Student: What surface of the target does this nanobody cover?

Tutor: It covers a mostly helical patch on an anti-sigma factor antagonist from Stappiaceae, where hydrophobic side chains lie among charged ones. All the structures and binding outcomes here are computed, and none is measured.

Student: These are the sequences, numbered sequentially along each chain rather than by an antibody scheme.

Target: MADAAHLTIDDETVDGIRIICPKGKLETLSAKDFEAHLKSAAQESDSSLLIDMSGVDYVTSFGLRSLLIITKQIAPAGRKLILFGVNPSVHEVLKISGFLKILSVVEGRDDALAEIRG

Starting binder: EVQLVESGGGLVQPGGSLTLSCAASGFTLSRYIVAWYRQAPGKKRELVAGIFETDFDYYMDSVKGRFTISRDNAKNSVYLQMNSLRAEDTAVYYCAAFDLTIIDILSYWGQGTLVTVSS

Predicted complex (target, then binder):
């Protein structure tokens, strides 16, 4: 069985702010489900969105594309997509692709919440 | 032999246009993210634009609306169309290709092509 089905997404809400918690791999097949989930979450709330990346093992180009699509979708409303808990291998992917200059990436949950409040 | 080769740089007046090319030999560029970076004198290398293997593109804010990245898989090449050039666009421009479809990141870089925007 292919590993692409091994992405689970559990959300939580903290003070009205949605935190999307994917676990597994953001790759060709799973990125579709992830993108659809983010679009739904963006429609269900007017606030910025946080993504807890600590459970994400790695990200392919399809995962990167999904993150950028949602970032662009919510930016006109002044909303941000903020990633935290990124492991070293995913961080390297973001760095070499140039996405650290485009995406909002912070170290931890408290940093991400502070970014939205400030 | 695996190579990325940039071309199309030169001297241009403010408001002018240039097209940069990034041609791959020894490998097939169609499965790679290709990005253009630039480095101005005394500055760090910075992202300019990138294009996914699916032709989804992205840009830094300062070039949005002026620059367009495109891919031609038949020619194994990526292009950067630069319009409305400004003095601050003066830099050496590098193309890079990244295989991010697998765990082991594989990257190739070109040698750079100089763009000078001056009156």
């Amino acid at each position: 069985m292919a590993d692409a089905a091994h992405l689970t997404i559990d959300d939580e809400t903290v003070d009205g702010i949605r935190i999307i918690c994917p676990k597994g791999k953001l790759e060709t097949l799973s990125a579709k489900d992830f993108e659809a989930h983010l679009k739904s979450a963006a429609q269900e709330s007017d606030s910025s969105l946080l993504i807890d990346m600590s459970g994400v093992d790695y990200v392919t180009s399809f995962g990167l594309r999904s993150l950028l699509i949602i970032t662009k979708q919510i930016a006109p409303a002044g909303r941000k997509l903020i990633l935290f808990g990124v492991n070293p291998s995913v961080h390297e992917v973001l760095k070499i692709s140039g996405f650290l200059k485009i995406l909002s990436v912070v170290e931890g949950r408290d940093d991400a919440l502070a970014e939205i409040r400030g | 032999e695996v190579q990325l080769v940039e071309s199309g740089g030169g001297l241009v007046q403010p408001g002018g246009s240039l097209t940069l090319s990034c041609a791959a030999s020894g490998f097939t560029l169609s499965r790679y993210i290709v990005a253009w970076y630039r480095q101005a004198p005394g500055k760090k290398r910075e992202l300019v634009a990138g294009i996914f293997e699916t032709d989804f593109d992205y840009y830094m804010d300062s070039v949005k609306g002026r620059f367009t990245i495109s891919r031609d898989n038949a020619k194994n090449s990526v292009y950067l169309q630069m319009n409305s050039l400004r003095a601050e666009d003066t830099a050496v421009y590098y193309c890079a290709a990244f295989d991010l479809t697998i765990i082991d990141i594989l990257s190739y870089w070109g040698q750079g092509t100089l763009v000078t925007v001056s009156s």

How do they meet?

Tutor: In the binder's CDR2, Phe52 and Tyr58 lie against a surface that includes target Leu64, Leu68 and Phe99. CDR3 reaches target Val93 and Ile96, and the framework contributes through Tyr37 and Leu47. Each round mutates the working design, meaning the best binder so far, and is compared with it.

Student: What does I103P do in CDR3?

Tutor: It ranks about the same, so the working design stays. Binder Ile103 rests against target Tyr58, whereas the proline finds no steady partner, and binder Leu100 picks up target Ser61. The isoleucine's contact seems dispensable.

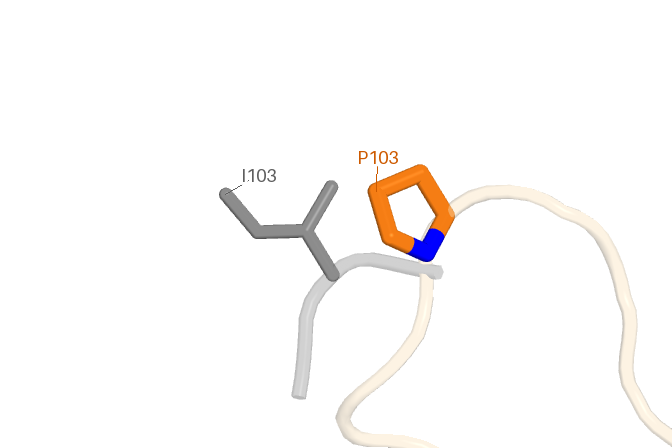
I103P is shown with the old binder laid onto the new pose, old side chain gray and new orange; target residues, blue in these close-ups, are too distant to appear here. Here and below, any dashes link polar atoms that lie close in one sampled model; a bond that most other predictions lack is treated as absent in the text.

Student: And F98G, in the same loop?

Tutor: The ranking hardly moves, and the mutation is not kept. Glycine gives up the ring's contact with target Ile96. Binder Tyr37 and Glu53 lose hydrogen bonds, while CDR2 gains packing against target Leu68 and Phe62, which may compensate.

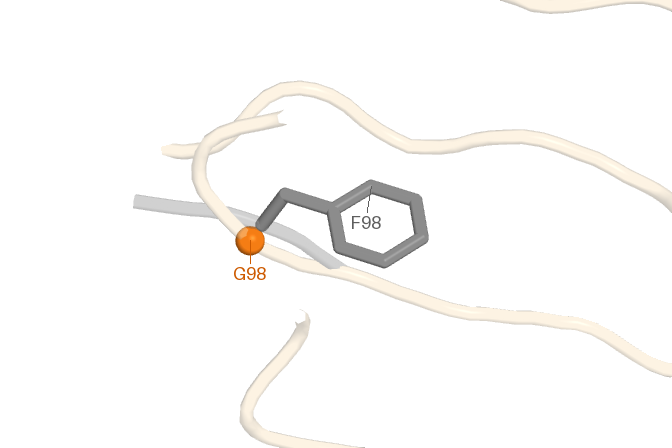
F98G is shown with the old binder laid onto the new pose and no target residue near enough to draw.

Student: What about I33Q in CDR1 together with E53V in CDR2?

Tutor: The pair ranks lower. Both original residues meet target Ser61, Ile33 by packing and Glu53 by a hydrogen bond that valine's side chain cannot make. The variant has no reliably predicted pose, and neither mutation can be blamed alone.

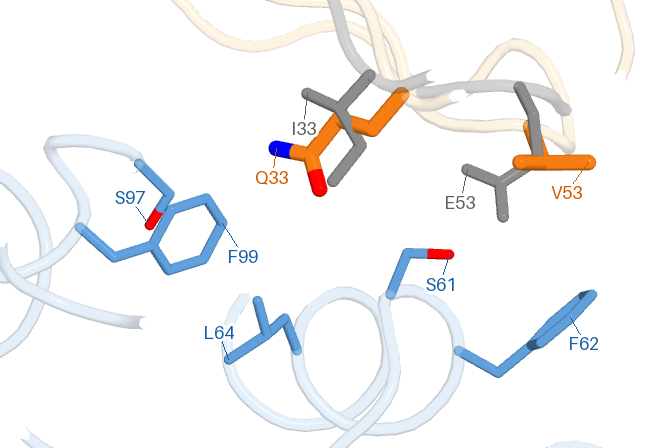
I33Q and E53V appear with target Ser61, Phe62, Leu64, Ser97 and Phe99.

Student: How does F52N fare in CDR2?

Tutor: It ranks lower. Binder Phe52 spans target Ser61, Leu64, Arg65 and Phe99. A small, polar asparagine probably cannot cover that largely nonpolar surface, although the new pose is too uncertain to describe.

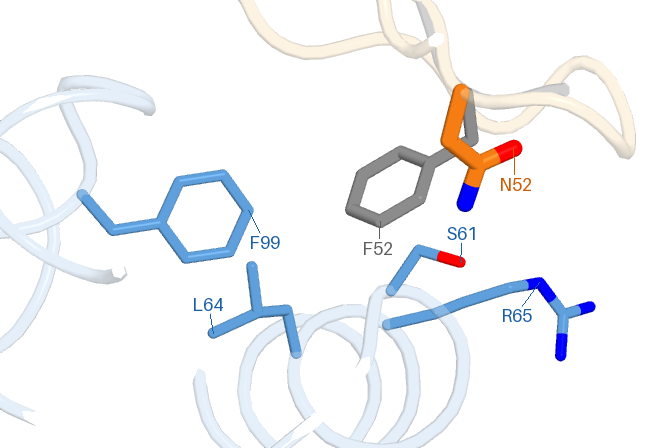
F52N is laid onto the earlier pose, beside target Ser61, Leu64, Arg65 and Phe99.

Student: What happens with S107I in CDR3?

Tutor: It ranks level with the working design, so serine stays. Binder Ser107 has no stable contact, while isoleucine reaches target Ile96. Binder Phe52 and Leu100 also gain packing, and Ile105 leaves target Glu92. Added contact does not necessarily improve predicted binding.

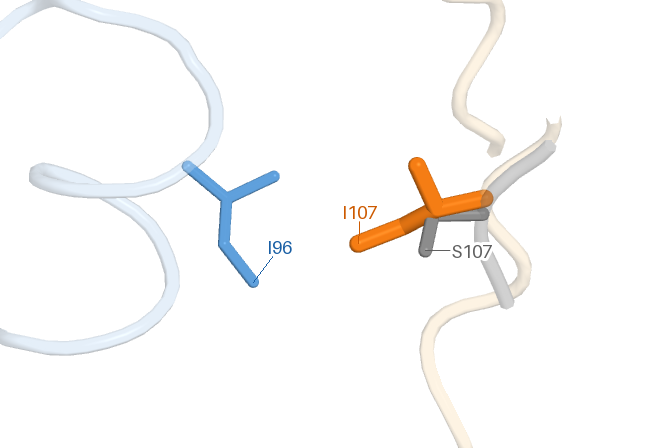
S107I is shown next to target Ile96.

Student: And F56D in CDR2?

Tutor: That ranks higher and becomes the working design. Binder Phe56 lies against target Arg65, Leu68 and Ile69; aspartate keeps only Arg65, but forms a salt bridge with it. Binder Asp57 gains another with target Lys72, Phe52 reaches target Leu68, and Leu100 shifts from target Val93 to Ser61. An acid plausibly suits this positively charged stretch better than a ring does.

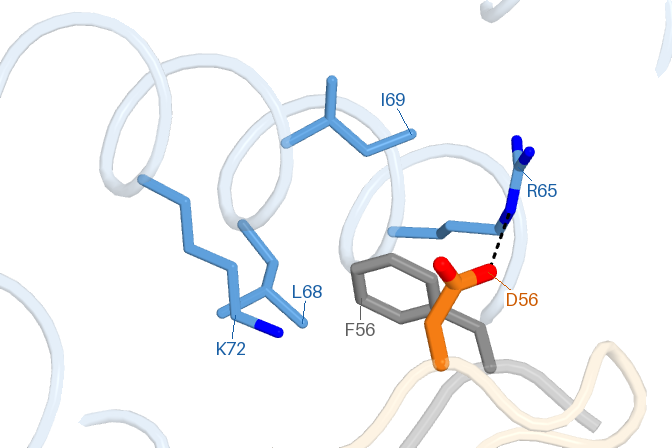
F56D appears with target Arg65, Leu68, Ile69 and Lys72.

Student: What comes of I105P in CDR3?

Tutor: The rank is essentially unchanged, and isoleucine is retained. Binder Ile105 touches target Val93 and Ile96, while proline holds only Ile96. That suggests the contact with Val93 matters little from this position.

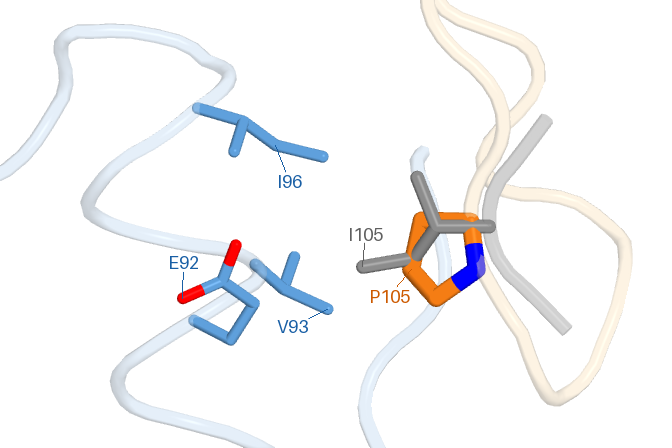
I105P is drawn beside target Glu92, Val93 and Ile96.

Student: How about D57Y in CDR2?

Tutor: This one ranks lower. Either residue hydrogen-bonds to target Lys72 through its backbone, but only aspartate adds a salt bridge. Since tyrosine is uncharged and gains no other contact, the lost charge pairing is the likely cost.

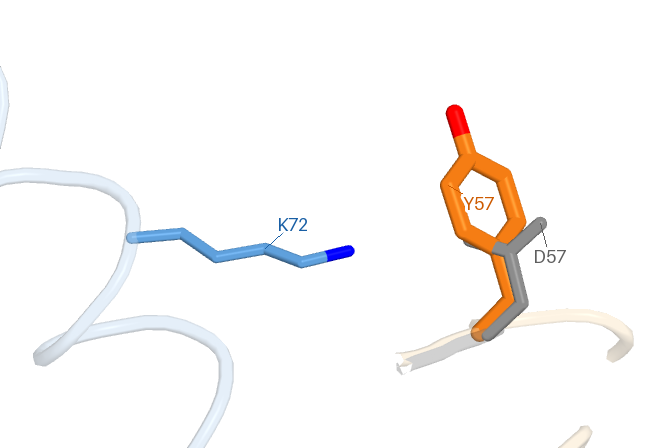
D57Y is shown with target Lys72.

Student: What does T101H do in CDR3?

Tutor: It ranks about equally and is not carried forward. Binder Thr101 only grazes target Thr60, Ser61 and Phe62. Histidine hydrogen-bonds to that serine and leans on the phenylalanine, so the contacts do not explain the lack of gain.

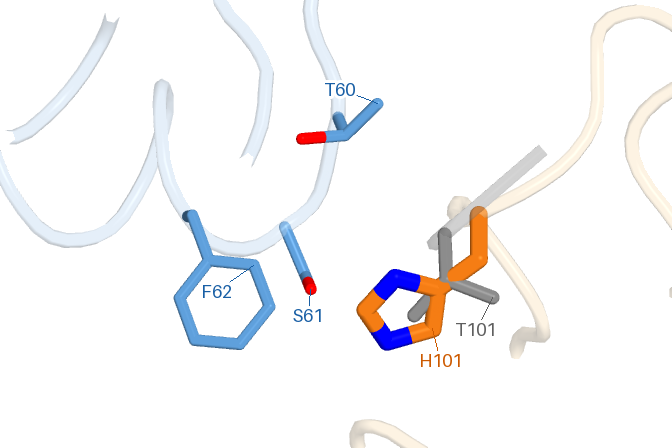
T101H appears beside target Thr60, Ser61 and Phe62.

Student: And F98W?

Tutor: It ranks far lower. Where phenylalanine meets target Ile96, tryptophan meets target Leu64. Two hydrogen bonds to the target's backbone disappear, from binder Tyr37 to Gly98 and from binder Leu100 to Ser61. Since glycine is tolerated here, excess bulk disturbing the neighbours is a reasonable inference.

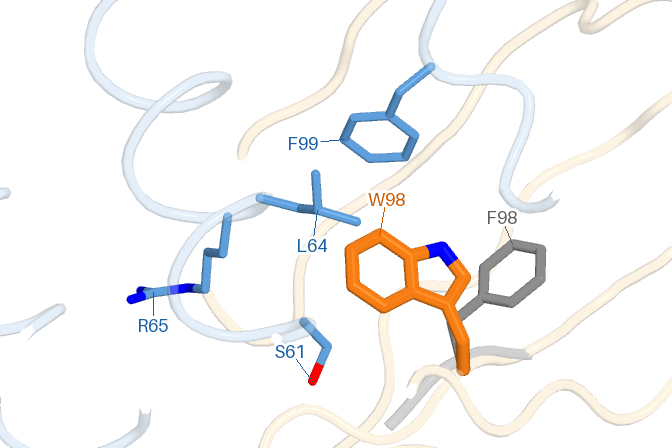
F98W is shown with the old binder laid onto the new pose, near target Ser61, Leu64, Arg65 and Phe99.

Student: What if I102G and I103P are made together in CDR3?

Tutor: The combination ranks higher, and both enter the working design. Binder Ile102 has no steady contact, and glycine just brushes target Thr60. Proline settles against target Tyr58, which Ile103 by now only skims, and binder Thr101 gains target Phe62. A flexible glycine beside a rigid proline may help the loop turn. I103P alone is neutral in an earlier design, but glycine is never tested alone, so the credit stays with the pair.

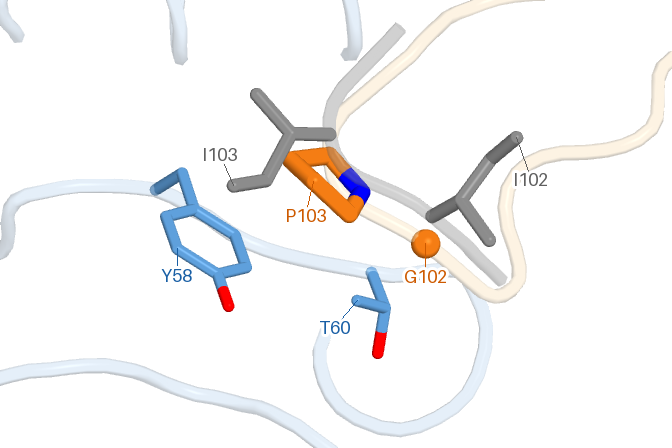
I102G and I103P are drawn with target Tyr58 and Thr60.

Student: Where does F98L land?

Tutor: It ranks higher and is carried forward. Leucine keeps the contact with target Ile96 and adds target Ser97. It may fit a limited space that glycine leaves empty, phenylalanine fills less neatly and tryptophan overcrowds.

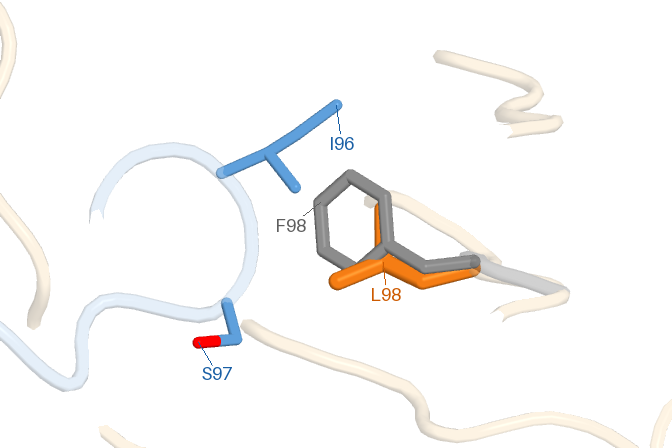
F98L appears with target Ile96 and Ser97.

Student: What about L100D, further along CDR3?

Tutor: That ranks far lower. Binder Leu100 sits against target Ser61 and Ile96, with a backbone-to-backbone hydrogen bond to the serine. Aspartate keeps that bond, adds another and touches target Thr60, but leaves Ile96. Binder Thr101 and Ile105 also lose target Phe62 and Glu92, respectively. Holding a charge against this hydrophobic patch probably costs more than a hydrogen bond repays.

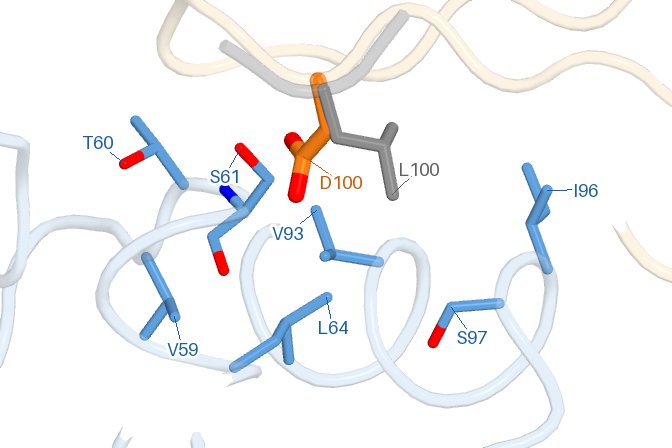
L100D is shown among target residues including Thr60, Ser61 and Ile96.

Student: And Y58R in the binder's CDR2?

Tutor: It ranks far lower. The tyrosine nestles against target Leu68, Phe99 and Ile102 and hydrogen-bonds to the backbone of target Ser97. No dependable pose emerges for arginine, but a flexible, charged chain seems a poor substitute for a ring that both packs and positions a hydroxyl.

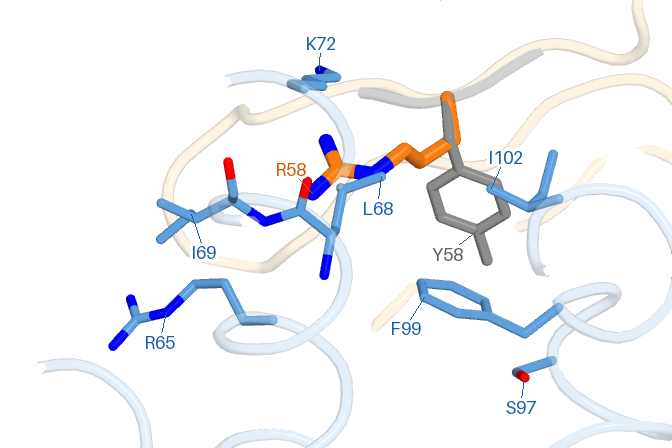
Y58R is laid onto the earlier pose, with target residues including Leu68, Ser97, Phe99 and Ile102.

Student: How does a round with L100F and T101L turn out?

Tutor: The variant ranks lower. Phenylalanine keeps leucine's contacts and extends to target Leu64, Val93 and Ser97. However, binder Leu101 loses threonine's hold on target Phe62, binder Ile105 leaves target Ile96, and binder Tyr37 loses its bond to target Gly98. The ring may displace its neighbours, though this round cannot separate the mutations.

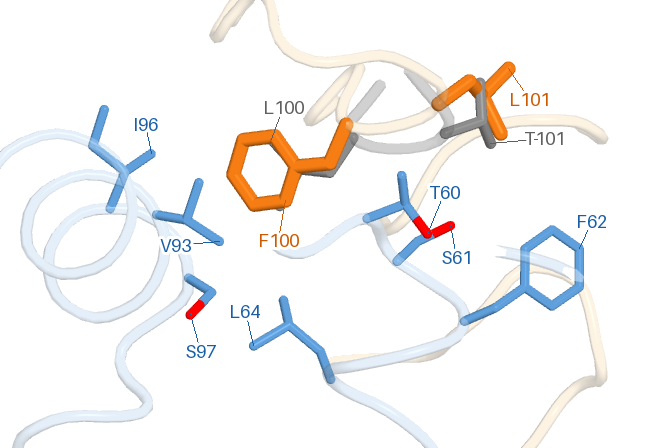
L100F and T101L appear with target residues including Ser61, Phe62, Leu64 and Ile96.

Student: What about L98I with L100E?

Tutor: Together they rank far lower. Binder Ile98 keeps target Ile96 but loses Ser97. Binder Glu100 trades target Ile96 for Thr60 and Val93, and hydrogen-bonds to target Ser61 through its side chain. Despite gains at binder Glu53 and Ser107, the loop lets go of target Phe62 and Tyr58. The result resembles L100D, so the charge is suspect, but L98I may contribute.

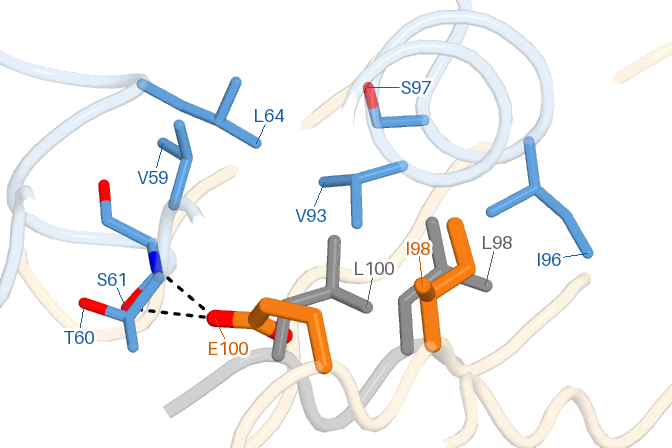
L98I and L100E are drawn with target residues including Thr60, Ser61, Val93, Ile96 and Ser97.

Student: And D56Q with L100H?

Tutor: This pair ranks far lower as well. Binder Asp56 now only grazes target Arg65 and Leu68, and glutamine rests on the latter. Histidine keeps the backbone bond to target Ser61 and reaches Thr60, Leu64 and Val93, but gives up Ile96. Binder Phe52 loses target Ser61, and binder Thr101 loses target Phe62. A polar ring may suit this spot poorly, though removing the acid could also matter.

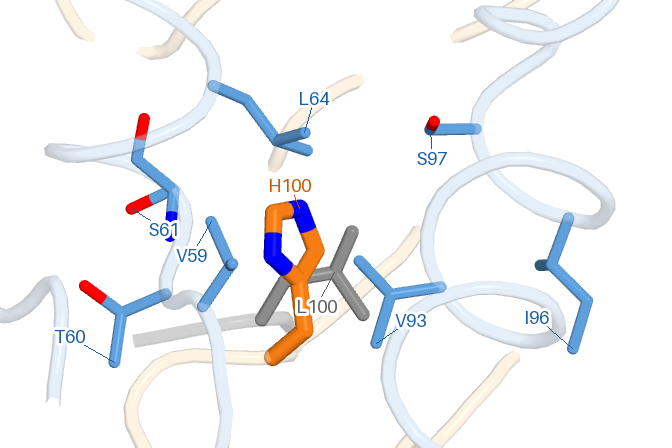
L100H is shown with target residues including Thr60, Ser61, Leu64 and Val93.

Student: What do Y59E in CDR2 and L100D do together?

Tutor: They rank far lower. Binder position 59 hardly reaches target Ile102 with either side chain. Binder Asp100 again leaves target Ile96, this time also losing the bond between backbones, and the loop's contacts with target Phe62 and Glu92 go. L100D alone gives a large drop, so little can be said about Y59E.

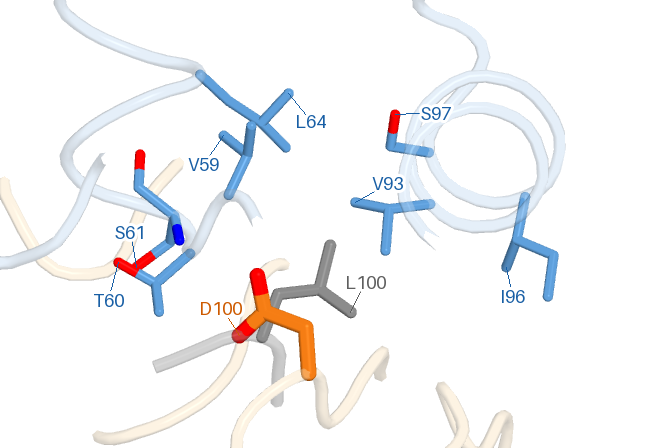
L100D appears with target residues including Thr60, Ser61, Val93 and Ile96.

Student: And L100F by itself?

Tutor: It ranks lower, so leucine stays. The ring touches target Thr60, Leu64, Val93, Ile96 and Ser97, but loses leucine's packing and backbone bond with target Ser61. Binder Thr101 also comes off target Phe62, a target contact lost with every replacement of Leu100. Shape seems to matter here as well as hydrophobicity.

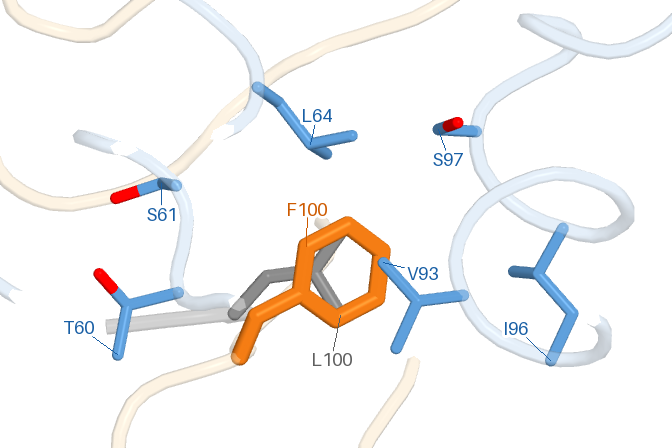
L100F is drawn with target Thr60, Ser61, Leu64, Val93, Ile96 and Ser97.

Student: Which design ranks highest overall?

Tutor: The one carrying F56D, F98L, I102G and I103P. It ranks far higher than the start, and its interface is predicted with confidence.

Final binder: EVQLVESGGGLVQPGGSLTLSCAASGFTLSRYIVAWYRQAPGKKRELVAGIFETDDDYYMDSVKGRFTISRDNAKNSVYLQMNSLRAEDTAVYYCAALDLTGPDILSYWGQGTLVTVSS

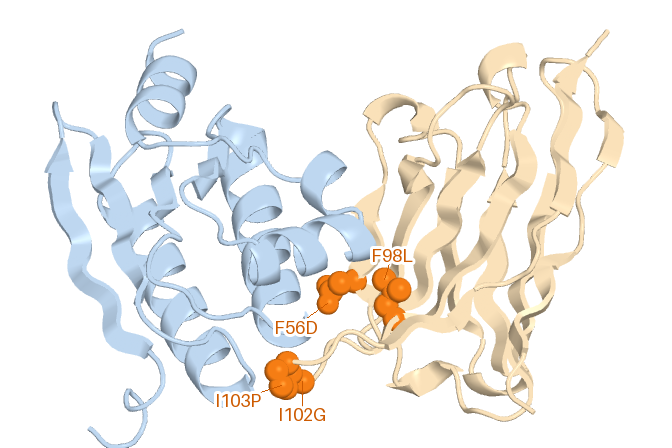
The whole final complex has the target in pale blue, the binder in pale orange and the side chains that differ from the start as orange spheres.

Student: So what does this target want from a binder?

Tutor: The predictions favor aromatic residues at binder positions 52 and 58, covering the surface around target Leu68 and Phe99, with the tyrosine also bonding to the target's backbone. Beside them they favor acids. Binder Asp57 pairs with target Lys72, and binder Asp56 lies near target Arg65, although that salt bridge does not persist in the final model.

In CDR3 they favor leucines at 98 and 100, both against target Ile96, and glycine followed by proline at 102 and 103. The framework adds modelled contacts that no mutation tests: binder Tyr37 bonds to the target's backbone, while binder Glu46 and Leu47 meet target Lys101.

The substitutions tried singly at binder positions 101, 105 and 107 make little difference. The predictions argue against tryptophan at 98, an acid or a ring at 100, losing the charge at 57, and swapping the aromatics at 52 or 58 for polar side chains. On this surface they favor a side chain that fits with its neighbours over one that simply touches more of the target.